A tyrosine stands out on the helical face of this target: large, aromatic and able to form hydrogen bonds, it gives a binder something to press against and something to bond with. The target is the lysozyme inhibitor LprI-like N-terminal domain-containing protein from Lysobacter, and the binder is a nanobody, a single antibody domain that reaches out with three loops, CDR1 to CDR3. Nobody has made or tested any of the binders described here; the structures and the effects on binding are all computed predictions.

Target sequence: MIARTALLAGLALAAAGTSARADDIDCDRASATMEIDICMSREYERADAELNDRYKRLREQLQRFEDEVECVACSGMSRMLVEAQRHWIAFRDRDCDAVYAHAADGSGRNQALLECLIEHTRTRTRQLDRRIEPAG

Starting binder sequence: QVQLVQSGGGLVQAGGSLRLSCAASVRLSSFTVMGWYRQAPGKQRELVADIFGGDITKYADSGKGRFTISRDNAKNTVYLQMNRLKPEDTAVYYCHALDLVRGFTEAWGQGTQVTVSS

Folding the sequences together gives this model.
Amino acid sequence: MIARTALLAGLALAAAGTSARADDIDCDRASATMEIDICMSREYERADAELNDRYKRLREQLQRFEDEVECVACSGMSRMLVEAQRHWIAFRDRDCDAVYAHAADGSGRNQALLECLIEHTRTRTRQLDRRIEPAG
Amino acid sequence: QVQLVQSGGGLVQAGGSLRLSCAASVRLSSFTVMGWYRQAPGKQRELVADIFGGDITKYADSGKGRFTISRDNAKNTVYLQMNRLKPEDTAVYYCHALDLVRGFTEAWGQGTQVTVSS
């Protein structure tokens, strides 16, 4: 594993209009536009992880119900969730692309995108969470 | 680790054209801004153009109307077509990628010299 670009550190310094690195940001103290964008990206990653967890739990719950119940009308519930989630992802992505395009000439365009993604993702998480039965 | 590999560049007469290419070593998220910066001797690195998604572009005034950025998302590649080149376009051109949703991950290409002679 030696194909690393030995010059990246030097080039990054020469590119240095963007001095803050993502792994060094203290989000409790972020004040510059780039620092705020990095912190919002981390927030989106957490929201995305939480959604994926709730999606997995609900999908497994539906599969268990299908496996344990002999009900012709019940078959395919987990598959229907999979299909619904795919359509929801496409909707979110198109909606947030439009938000970015509307803000593309402003300094807040990254923030506008991330805000859109976080809001959609947390809303979907709440929708799925309401369908998950508490552990007994 | 994202690696950006640039190609293109070189020496060209004023009024000529060049096309720069930049390929990412790994698949990037659909929320990645890719673009080009340049740095002339004694000057700060400045944006030339960037693209988000397939068609949301921003151009610096210095190249507007002469430069065109495009992106092939299937190949993880961004292109800069530079037409009607002027001596003041002489610089090292750097490819840049910023993935807004995977930890705000930033990568730079190795740089390529573009020299425009009178």
């Amino acid at each position: 594993m030696i194909a690393r670009t030995a010059l990246l550190a030097g080039l990054a310094l020469a590119a240095a209009g963007t001095s803050a690195r993502a792994d060094d940001i203290d989000c409790d103290r972020a004040s510059a536009t780039m620092e705020i964008d990095i912190c919002m990206s981390r927030e989106y990653e957490r929201a995305d992880a939480e959604l994926n967890d709730r999606y997995k739990r609900l999908r497994e719950q539906l599969q268990r119900f299908e496996d344990e119940v002999e009900c012709v009308a019940c078959s395919g519930m987990s598959r229907m969730l999979v299909e619904a989630q795919r359509h929801w992802i496409a909707f979110r992505d198109r909606d947030c692309d439009a938000v970015y395009a509307h803000a593309a000439d402003g300094s807040g365009r990254n923030q506008a995108l991330l805000e859109c993604l976080i809001e959609h993702t947390r809303t979907r998480t709440r929708q799925l969470d309401r369908r998950i039965e508490p552990a007994g | 680790q994202v690696q950006l590999v640039q190609s293109g560049g070189g020496l060209v007469q004023a009024g000529g054209s060049l096309r720069l290419s930049c390929a990412a070593s790994v698949r990037l998220s659909s929320f990645t801004v890719m673009g080009w910066y340049r740095q002339a001797p004694g000057k700060q690195r400045e944006l030339v153009a960037d693209i988000f998604g397939g068609d949301i572009t921003k151009y610096a005034d210095s190249g507007k109307g002469r430069f065109t950025i495009s992106r092939d998302n299937a190949k993880n590649t961004v292109y800069l077509q530079m037409n009607r080149l002027k001596p003041e376009d002489t610089a090292v051109y750097y490819c840049h990628a910023l993935d807004l949703v995977r930890g705000f991950t930033e990568a730079w290409g190795q740089g390529t010299q573009v020299t425009v002679s009178s």

Residues are numbered sequentially along each chain, not by an antibody scheme. The tyrosine is Tyr100 of the target. In the starting model, binder Phe52 and Ile56, both in CDR2, sit against it. Nearby, binder Asp50 forms a salt bridge with target Arg109, while binder Lys58 lies uncomfortably close to that same positive charge. CDR1 contributes Phe31, and CDR3 lies along the target helix around Ser41. This design is the first current lead. Each variant starts from the current lead and replaces it only if predicted to be better.

## Val33Arg, Gly103Lys and Phe104Asn

Problem: Binder Val33 (CDR1) lightly contacts target Tyr100 and Arg109. In CDR3, Gly103 makes a backbone hydrogen bond to Ser41, and Phe104 rests on Asp37, Ile38 and Ser41. Does changing all three to Arg33, Lys103 and Asn104 confer improved recognition of the target?

Solution: No, predicted recognition worsens by a wide margin. The model no longer settles on a binding arrangement it trusts, so there are no new contacts to read. Swapping an aromatic side chain for polar Asn beside Ile38 may contribute, but the three changes cannot be separated.

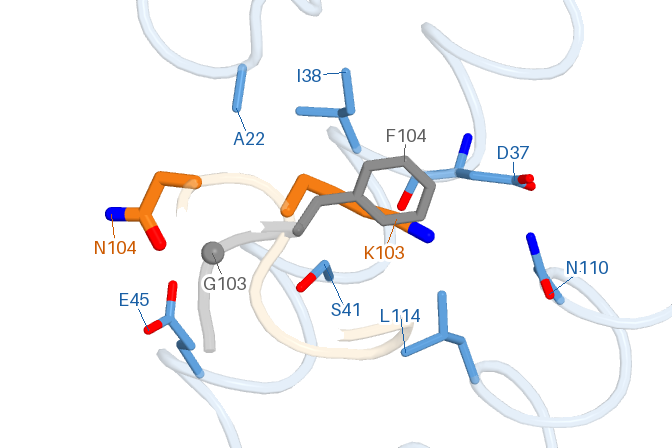
Phe104Asn and Gly103Lys near target Asp37, Ile38 and Ser41, laid onto the earlier pose, with the old side chains gray, the new ones orange and the target blue. These views use one predicted model apiece and draw its polar contacts as dashes; some don't hold up in repeat predictions, and the text doesn't count them.

## Phe31Pro and Val101Thr

Problem: Binder Phe31 (CDR1) covers target Asp93, Leu113 and Leu117, while Val101 (CDR3) sits against Tyr44. Determine whether predicted binding rises after both change, to Pro31 and Thr101.

Solution: No, it falls sharply in the prediction. No dependable pose emerges. Pro31 lacks the aromatic surface of Phe, a plausible weakness, though Thr101 could share the blame.

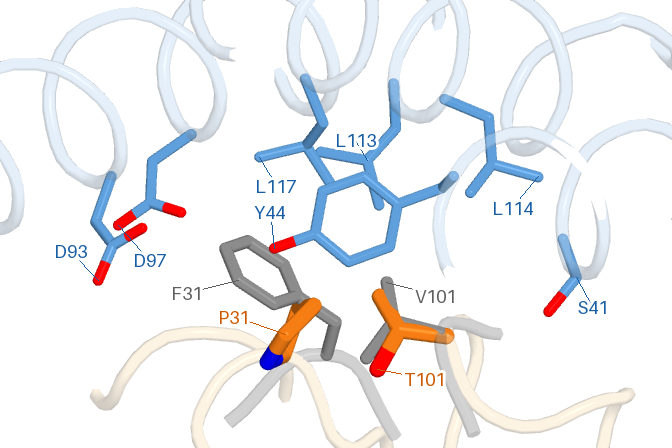
Val101Thr and Phe31Pro, with target Tyr44, Asp93, Leu113 and Leu117.

## Ser30Phe, Asp50Asn and Gly103His

Problem: Binder Ser30 (CDR1) grazes target Asp93, Asp50 (CDR2) holds its salt bridge with Arg109, and Gly103 (CDR3) hydrogen-bonds to Ser41 through its backbone. We would like to know whether the variant with Phe30, Asn50 and His103 should be considered a downgrade from the current lead.

Solution: Yes, a large predicted downgrade. The new contacts cannot be assigned with confidence. Asn50 is neutral and cannot replace the lost salt bridge, which probably hurts, but the other two changes may matter as much.

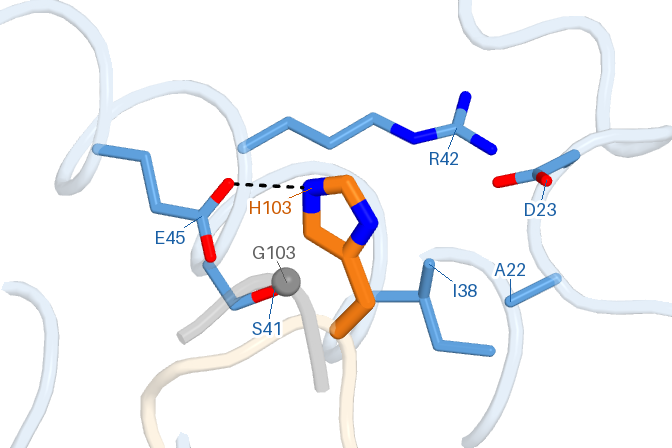
Gly103His, with target Ile38, Ser41 and Glu45 among the residues around it.

## Ser30Ala

Problem: Binder Ser30 is at the edge of the interface, just reaching target Asp93. Where does the variant with Ala30 land relative to the current lead?

Solution: On par, according to the prediction, so the current lead stays. Ala30 still only brushes Asp93, although the binder's overall pose shifts. The small hydroxyl lost here was probably doing little for binding.

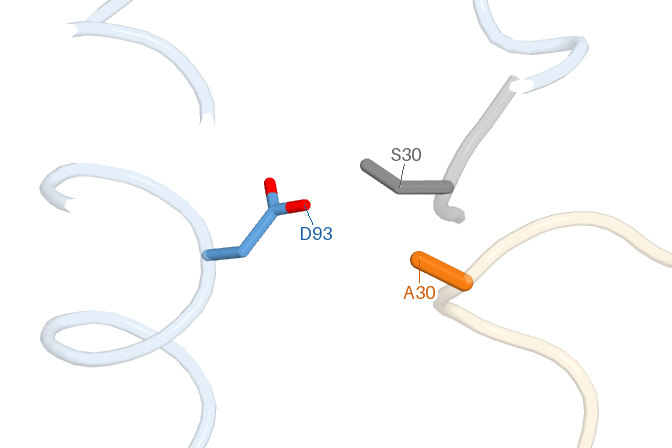
Ser30Ala beside target Asp93.

## Ser30Ile, Phe31Tyr and Val101Gly

Problem: Ser30 again touches target Asp93 lightly, Phe31 covers Asp93, Leu113 and Leu117, and Val101 leans on Tyr44. Is binding lost when these become Ile30, Tyr31 and Gly101?

Solution: Yes, predicted binding declines steeply, with no trustworthy pose to inspect. Gly101 has no side chain to offer Tyr44, which may be part of the problem. Tyr31 stays aromatic, so this variant leaves open how much that change costs.

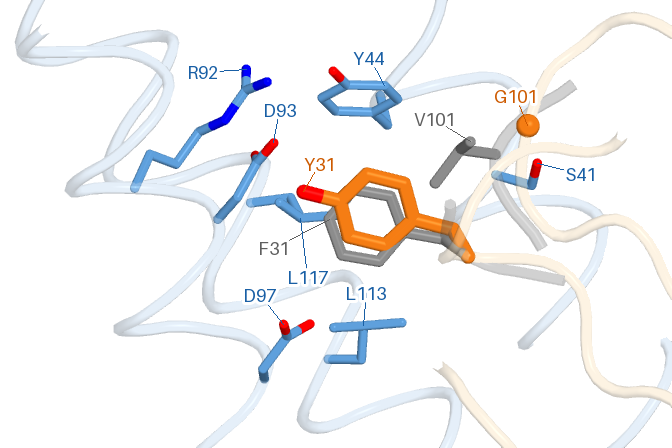
Phe31Tyr and Val101Gly near target Tyr44, Asp93, Leu113 and Leu117, laid onto the earlier pose.

## Phe31Asp, Phe52Tyr and Leu100Ile

Problem: Phe31 contacts target Asp93, Leu113 and Leu117. Phe52 sits on Tyr100 and Leu113. Leu100 (CDR3) lies against Asn110 and Leu113 and makes a backbone hydrogen bond to Ser41. Is predicted binding lower or higher after the changes to Asp31, Tyr52 and Ile100?

Solution: Lower, by a large margin. The modelled interface is too uncertain to describe. Asp31 would put a negative charge near the target's own Asp93, a likely source of repulsion, but the variant does not isolate it from the other two changes.

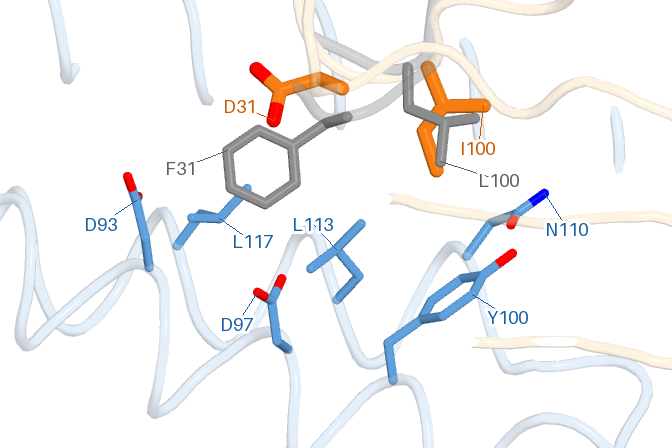
Leu100Ile and Phe31Asp, with target Asp93, Tyr100, Asn110 and Leu113.

## Phe31Ser, Leu100Asn and Glu106Gln

Problem: Phe31 and Leu100 hold the same contacts as before, and Glu106 (CDR3) just reaches target Thr18. Does changing them to Ser31, Asn100 and Gln106 confer improved recognition of the target?

Solution: No, recognition is predicted to become far worse, and the model gives no reliable contacts. Two greasy side chains give way to smaller or more polar ones near the target's leucines, which plausibly weakens the fit. How the loss divides among the three is unknown.

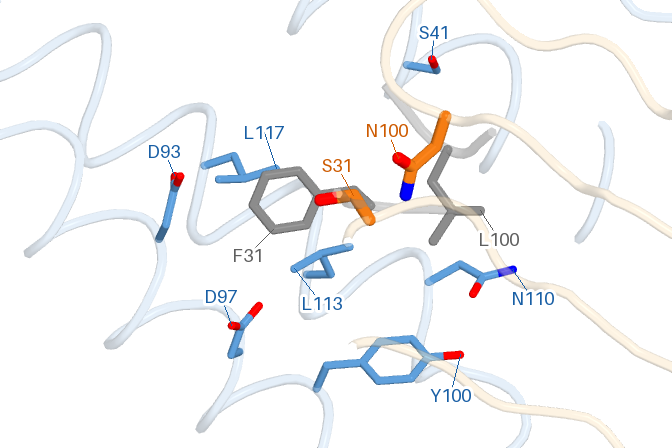
Leu100Asn and Phe31Ser near target Asp93, Asn110, Leu113 and Leu117, laid onto the earlier pose.

## Phe31Glu, Gly103Arg and Glu106Gln

Problem: Phe31 covers target Asp93 and two leucines, Gly103 offers its backbone to Ser41, and Glu106 makes slight contact with Thr18. Determine whether predicted binding rises with Glu31, Arg103 and Gln106 in their place.

Solution: No, it falls heavily. The prediction yields no pose worth interpreting. Glu31, like Asp31, would bring negative charge towards Asp93 and probably be unwelcome, though the CDR3 changes may contribute too.

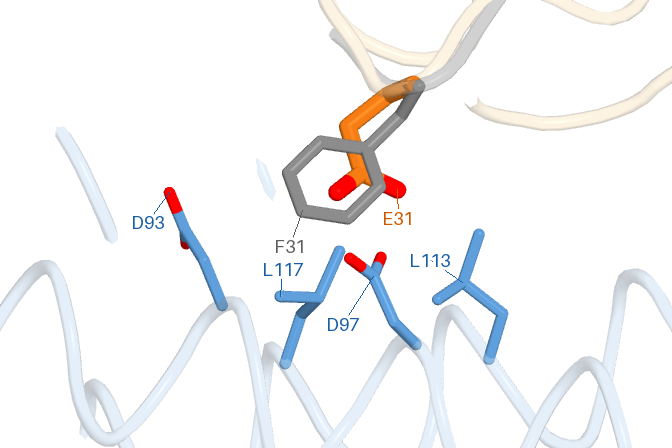
Phe31Glu near target Asp93, Asp97, Leu113 and Leu117, laid onto the earlier pose.

## Phe31Val and Glu106Gly

Problem: Phe31 still spans target Asp93, Leu113 and Leu117, with Glu106 only grazing Thr18. Should the variant with Val31 and Gly106 be considered a downgrade from the current lead?

Solution: Yes, a severe downgrade by prediction, with the binding arrangement left unresolved. Val is hydrophobic but much smaller than Phe, so it may cover less of the target. Gly106 is a second suspect.

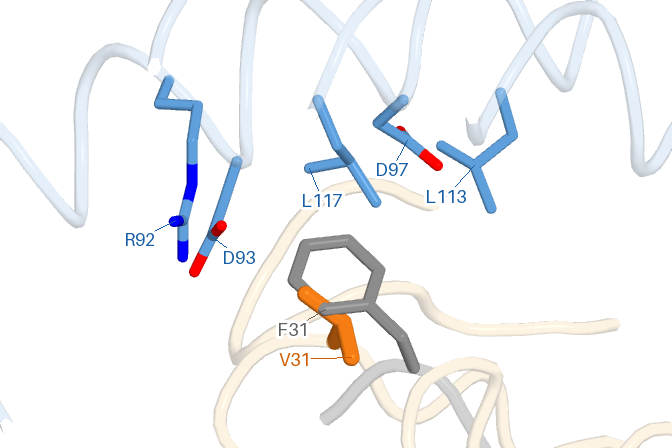
Phe31Val, with target Asp93, Asp97, Leu113 and Leu117.

## Phe52Trp and Gly103Ala

Problem: Phe52 rests on target Tyr100 and Leu113, and Gly103 makes its backbone hydrogen bond to Ser41. Where does the variant with Trp52 and Ala103 land relative to the current lead?

Solution: Far below it, on the computed ranking. No firm contacts survive to be compared. Trp is aromatic like Phe but larger, so it may not fit the same space. Ala103 might equally be responsible.

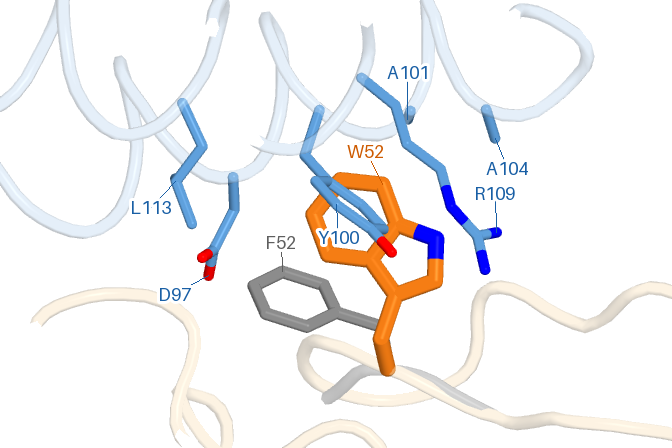
Phe52Trp near target Tyr100, Arg109 and Leu113, laid onto the earlier pose.

## Phe31Leu and Asp50Tyr

Problem: Phe31 touches target Asp93, Leu113 and Leu117, and Asp50 pairs with Arg109. Is binding lost with Leu31 and Tyr50?

Solution: Yes, predicted binding drops a long way, and the model cannot place the binder convincingly. Tyr50 gives up the negative charge that paired with Arg109, a likely cost. Leu31 changes at the same time, so neither can be judged alone.

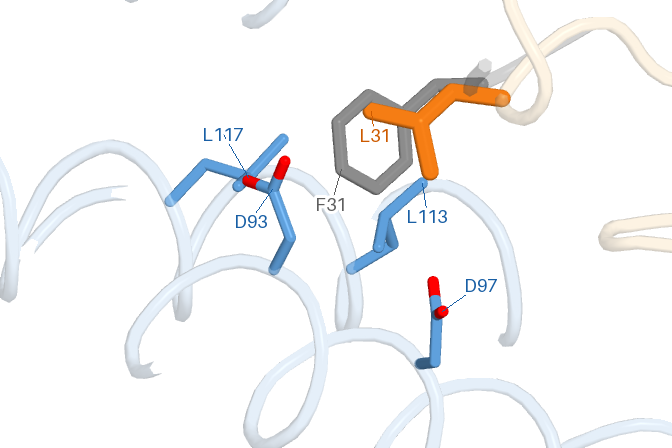
Phe31Leu near target Asp93, Asp97, Leu113 and Leu117, laid onto the earlier pose.

## Leu100Tyr

Problem: Leu100 fits against target Asn110 and Leu113 while its backbone bonds to Ser41. Is predicted binding lower or higher after this one change to Tyr100 of the binder?

Solution: Much lower. The pose is no longer dependable, but this time a single change accounts for the fall. Tyr is bulkier and more polar than Leu, and this spot probably has little room for it.

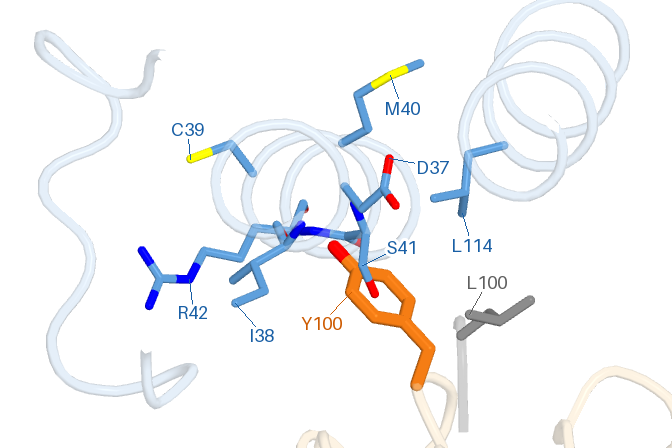
Leu100Tyr near target Ile38, Ser41 and Leu114, laid onto the earlier pose.

## Phe31Pro on its own

Problem: Phe31 keeps its place over target Asp93, Leu113 and Leu117. Does Pro31, now without any partner change, confer improved recognition of the target?

Solution: No, predicted recognition is far worse, again without a credible pose. Pro31 is therefore enough by itself to cause a large loss. It is small, rigid and not aromatic, any of which could explain the result.

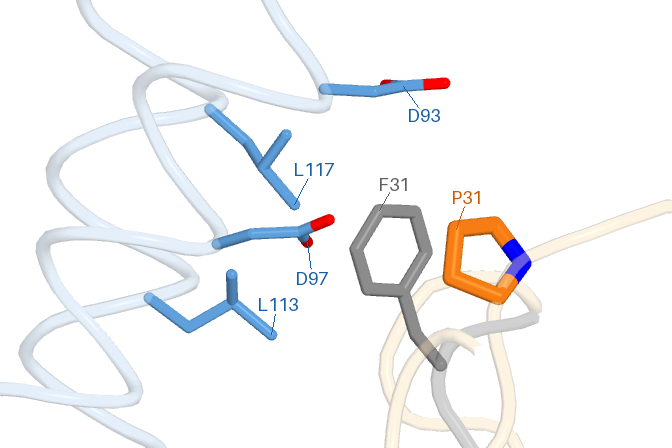
Phe31Pro, with target Asp93, Asp97, Leu113 and Leu117.

## Phe31Arg

Problem: The same Phe31, with the same three target contacts, is now replaced by a long, positively charged side chain. Determine whether predicted binding rises with Arg31.

Solution: Yes, it rises clearly, and Arg31 is carried forward in the new current lead. Arg31 stays against target Asp93 and gains a salt bridge with Asp97. The pose shifts, and binder Asp55 (CDR2) now forms a salt bridge with Arg94. Positive charge beside two acidic residues is the likely advantage.

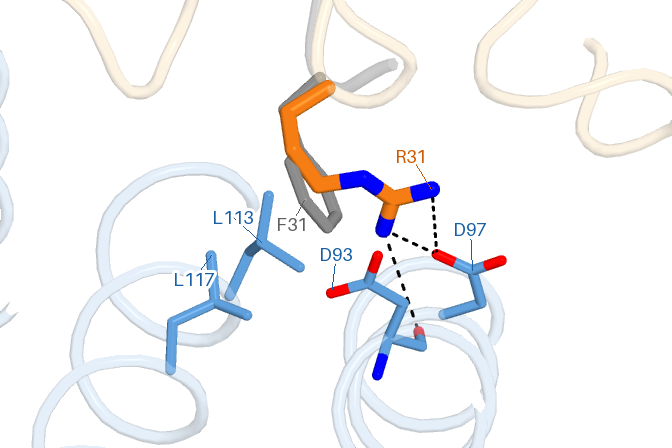
Phe31Arg, with target Asp93, Asp97, Leu113 and Leu117.

## Arg31Ser, Asp55Tyr and Leu100Ala

Problem: In the current lead, Arg31 contacts target Asp93 and pairs with Asp97, Asp55 pairs with Arg94, and Leu100 keeps its contacts with Ser41, Asn110 and Leu113. Should the variant with Ser31, Tyr55 and Ala100 be considered a downgrade?

Solution: Yes, a very large one in the prediction, with no interpretable interface left. Ser31 and Tyr55 carry no charge, so both salt bridges would be lost, a probable cause. Ala100 also shrinks a hydrophobic contact, and the shares cannot be divided.

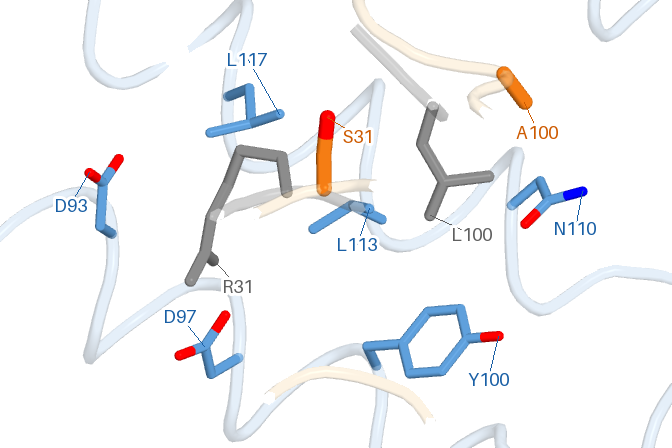
Leu100Ala and Arg31Ser, with target Asp93, Asp97, Asn110 and Leu113.

## Val33Asn and Phe104Tyr

Problem: Val33 makes only slight contact with target Tyr100. Phe104 covers Met34, Asp37 and Ile38, and its backbone bonds to Ser41. Where does the variant with Asn33 and Tyr104 land relative to the current lead?

Solution: Above it, by a plain predicted margin, so both changes are carried forward with Arg31. Asn33 hydrogen-bonds to Tyr100, and Tyr104 stays on Asp37 and Ile38. As the pose shifts, Arg31 adds a salt bridge with Asp93 and Lys58 hydrogen-bonds to the backbone of Ala104, while Gly103 loses its bond to Ser41. Polar Asn probably suits Tyr100 better than Val does, but the two changes were not tried apart.

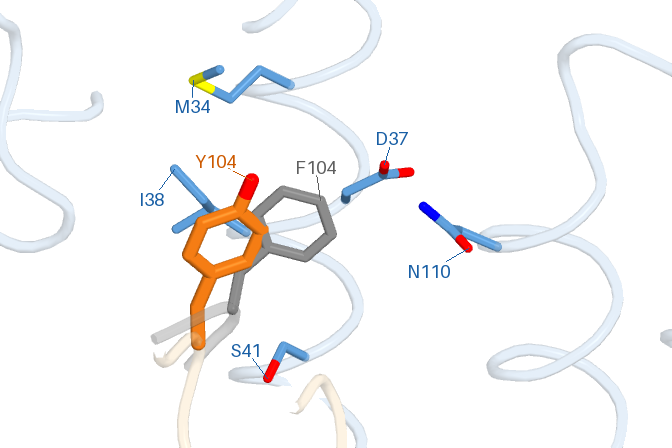
Phe104Tyr, with target Met34, Asp37, Ile38 and Ser41.

## Ser30Ala, Asp50Trp and Thr57Ile

Problem: In the current lead, Ser30 and Thr57 (CDR2) have no steady contact with the target, while Asp50 holds its salt bridge with Arg109. Is binding lost with Ala30, Trp50 and Ile57?

Solution: No, it is gained, by a plain predicted margin, and all three changes join the lead. Trp50 gives up the salt bridge but lies against target Tyr100, Ala104 and Arg109. The pose shifts: Lys58 moves out of its clash with Arg109 and swaps its bond to Ala104 for a salt bridge with Asp105. Trp50's broad aromatic surface is a likely help, though the combination leaves its share unproven. Ala30 and Ile57 still make no steady contact.

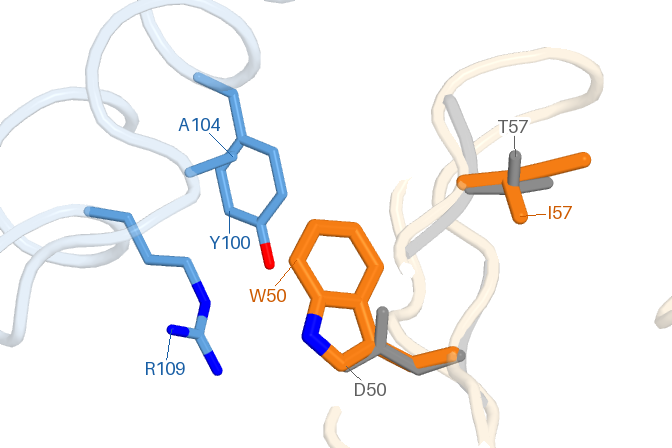
Asp50Trp and Thr57Ile, with target Tyr100, Ala104 and Arg109; the old binder is laid onto the new pose.

## What this target wants from a binder

The last variant is the best design overall, predicted to be far better than the start. It carries Ser30Ala, Phe31Arg, Val33Asn, Asp50Trp, Thr57Ile and Phe104Tyr.

Final binder sequence: QVQLVQSGGGLVQAGGSLRLSCAASVRLSARTNMGWYRQAPGKQRELVAWIFGGDIIKYADSGKGRFTISRDNAKNTVYLQMNRLKPEDTAVYYCHALDLVRGYTEAWGQGTQVTVSS

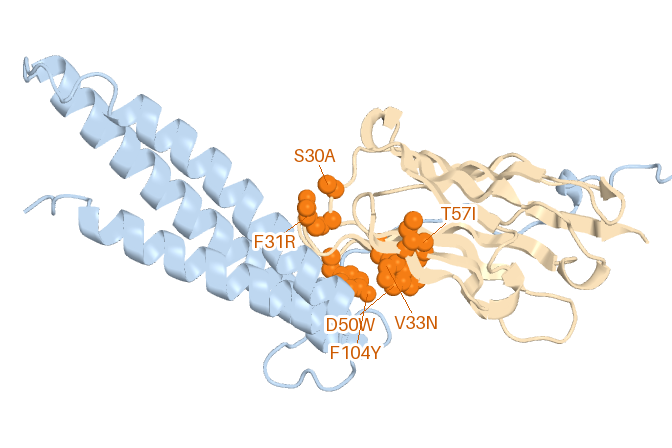
The whole final complex, with the target pale blue, the binder pale orange and the side chains that differ from the start shown as orange spheres.

The predictions favor a long positive side chain at binder position 31, where Arg meets target Asp93 and Asp97. Phe is a workable start there, but Pro is a large loss by itself, and Asp, Glu, Ser, Val, Leu and Tyr all appear only in combinations that fail.

Around target Tyr100, they favor Asn at 33 and a broad aromatic at 50, both with some doubt because each arrived with other changes. Tyr50 appears in a failed pair, so being aromatic may not be enough. Phe52 is best kept, since Tyr and Trp there both belong to losing combinations. Asp55 and Lys58 are worth keeping for their modelled salt bridges with Arg94 and Asp105.

In CDR3, keep Leu100: Tyr fails alone, and Ile, Asn and Ala fail in company. Keep Val101 against Tyr44, and Gly103, where every side chain tried sits in a losing combination. Position 104 seems to want an aromatic, with Tyr in a winning pair and Asn in a losing trio. Position 30 matters little when Ser becomes Ala.

Above all, the predictions advise against negative charge near Asp93 and Asp97, and against trading away the hydrophobic contacts of CDR3.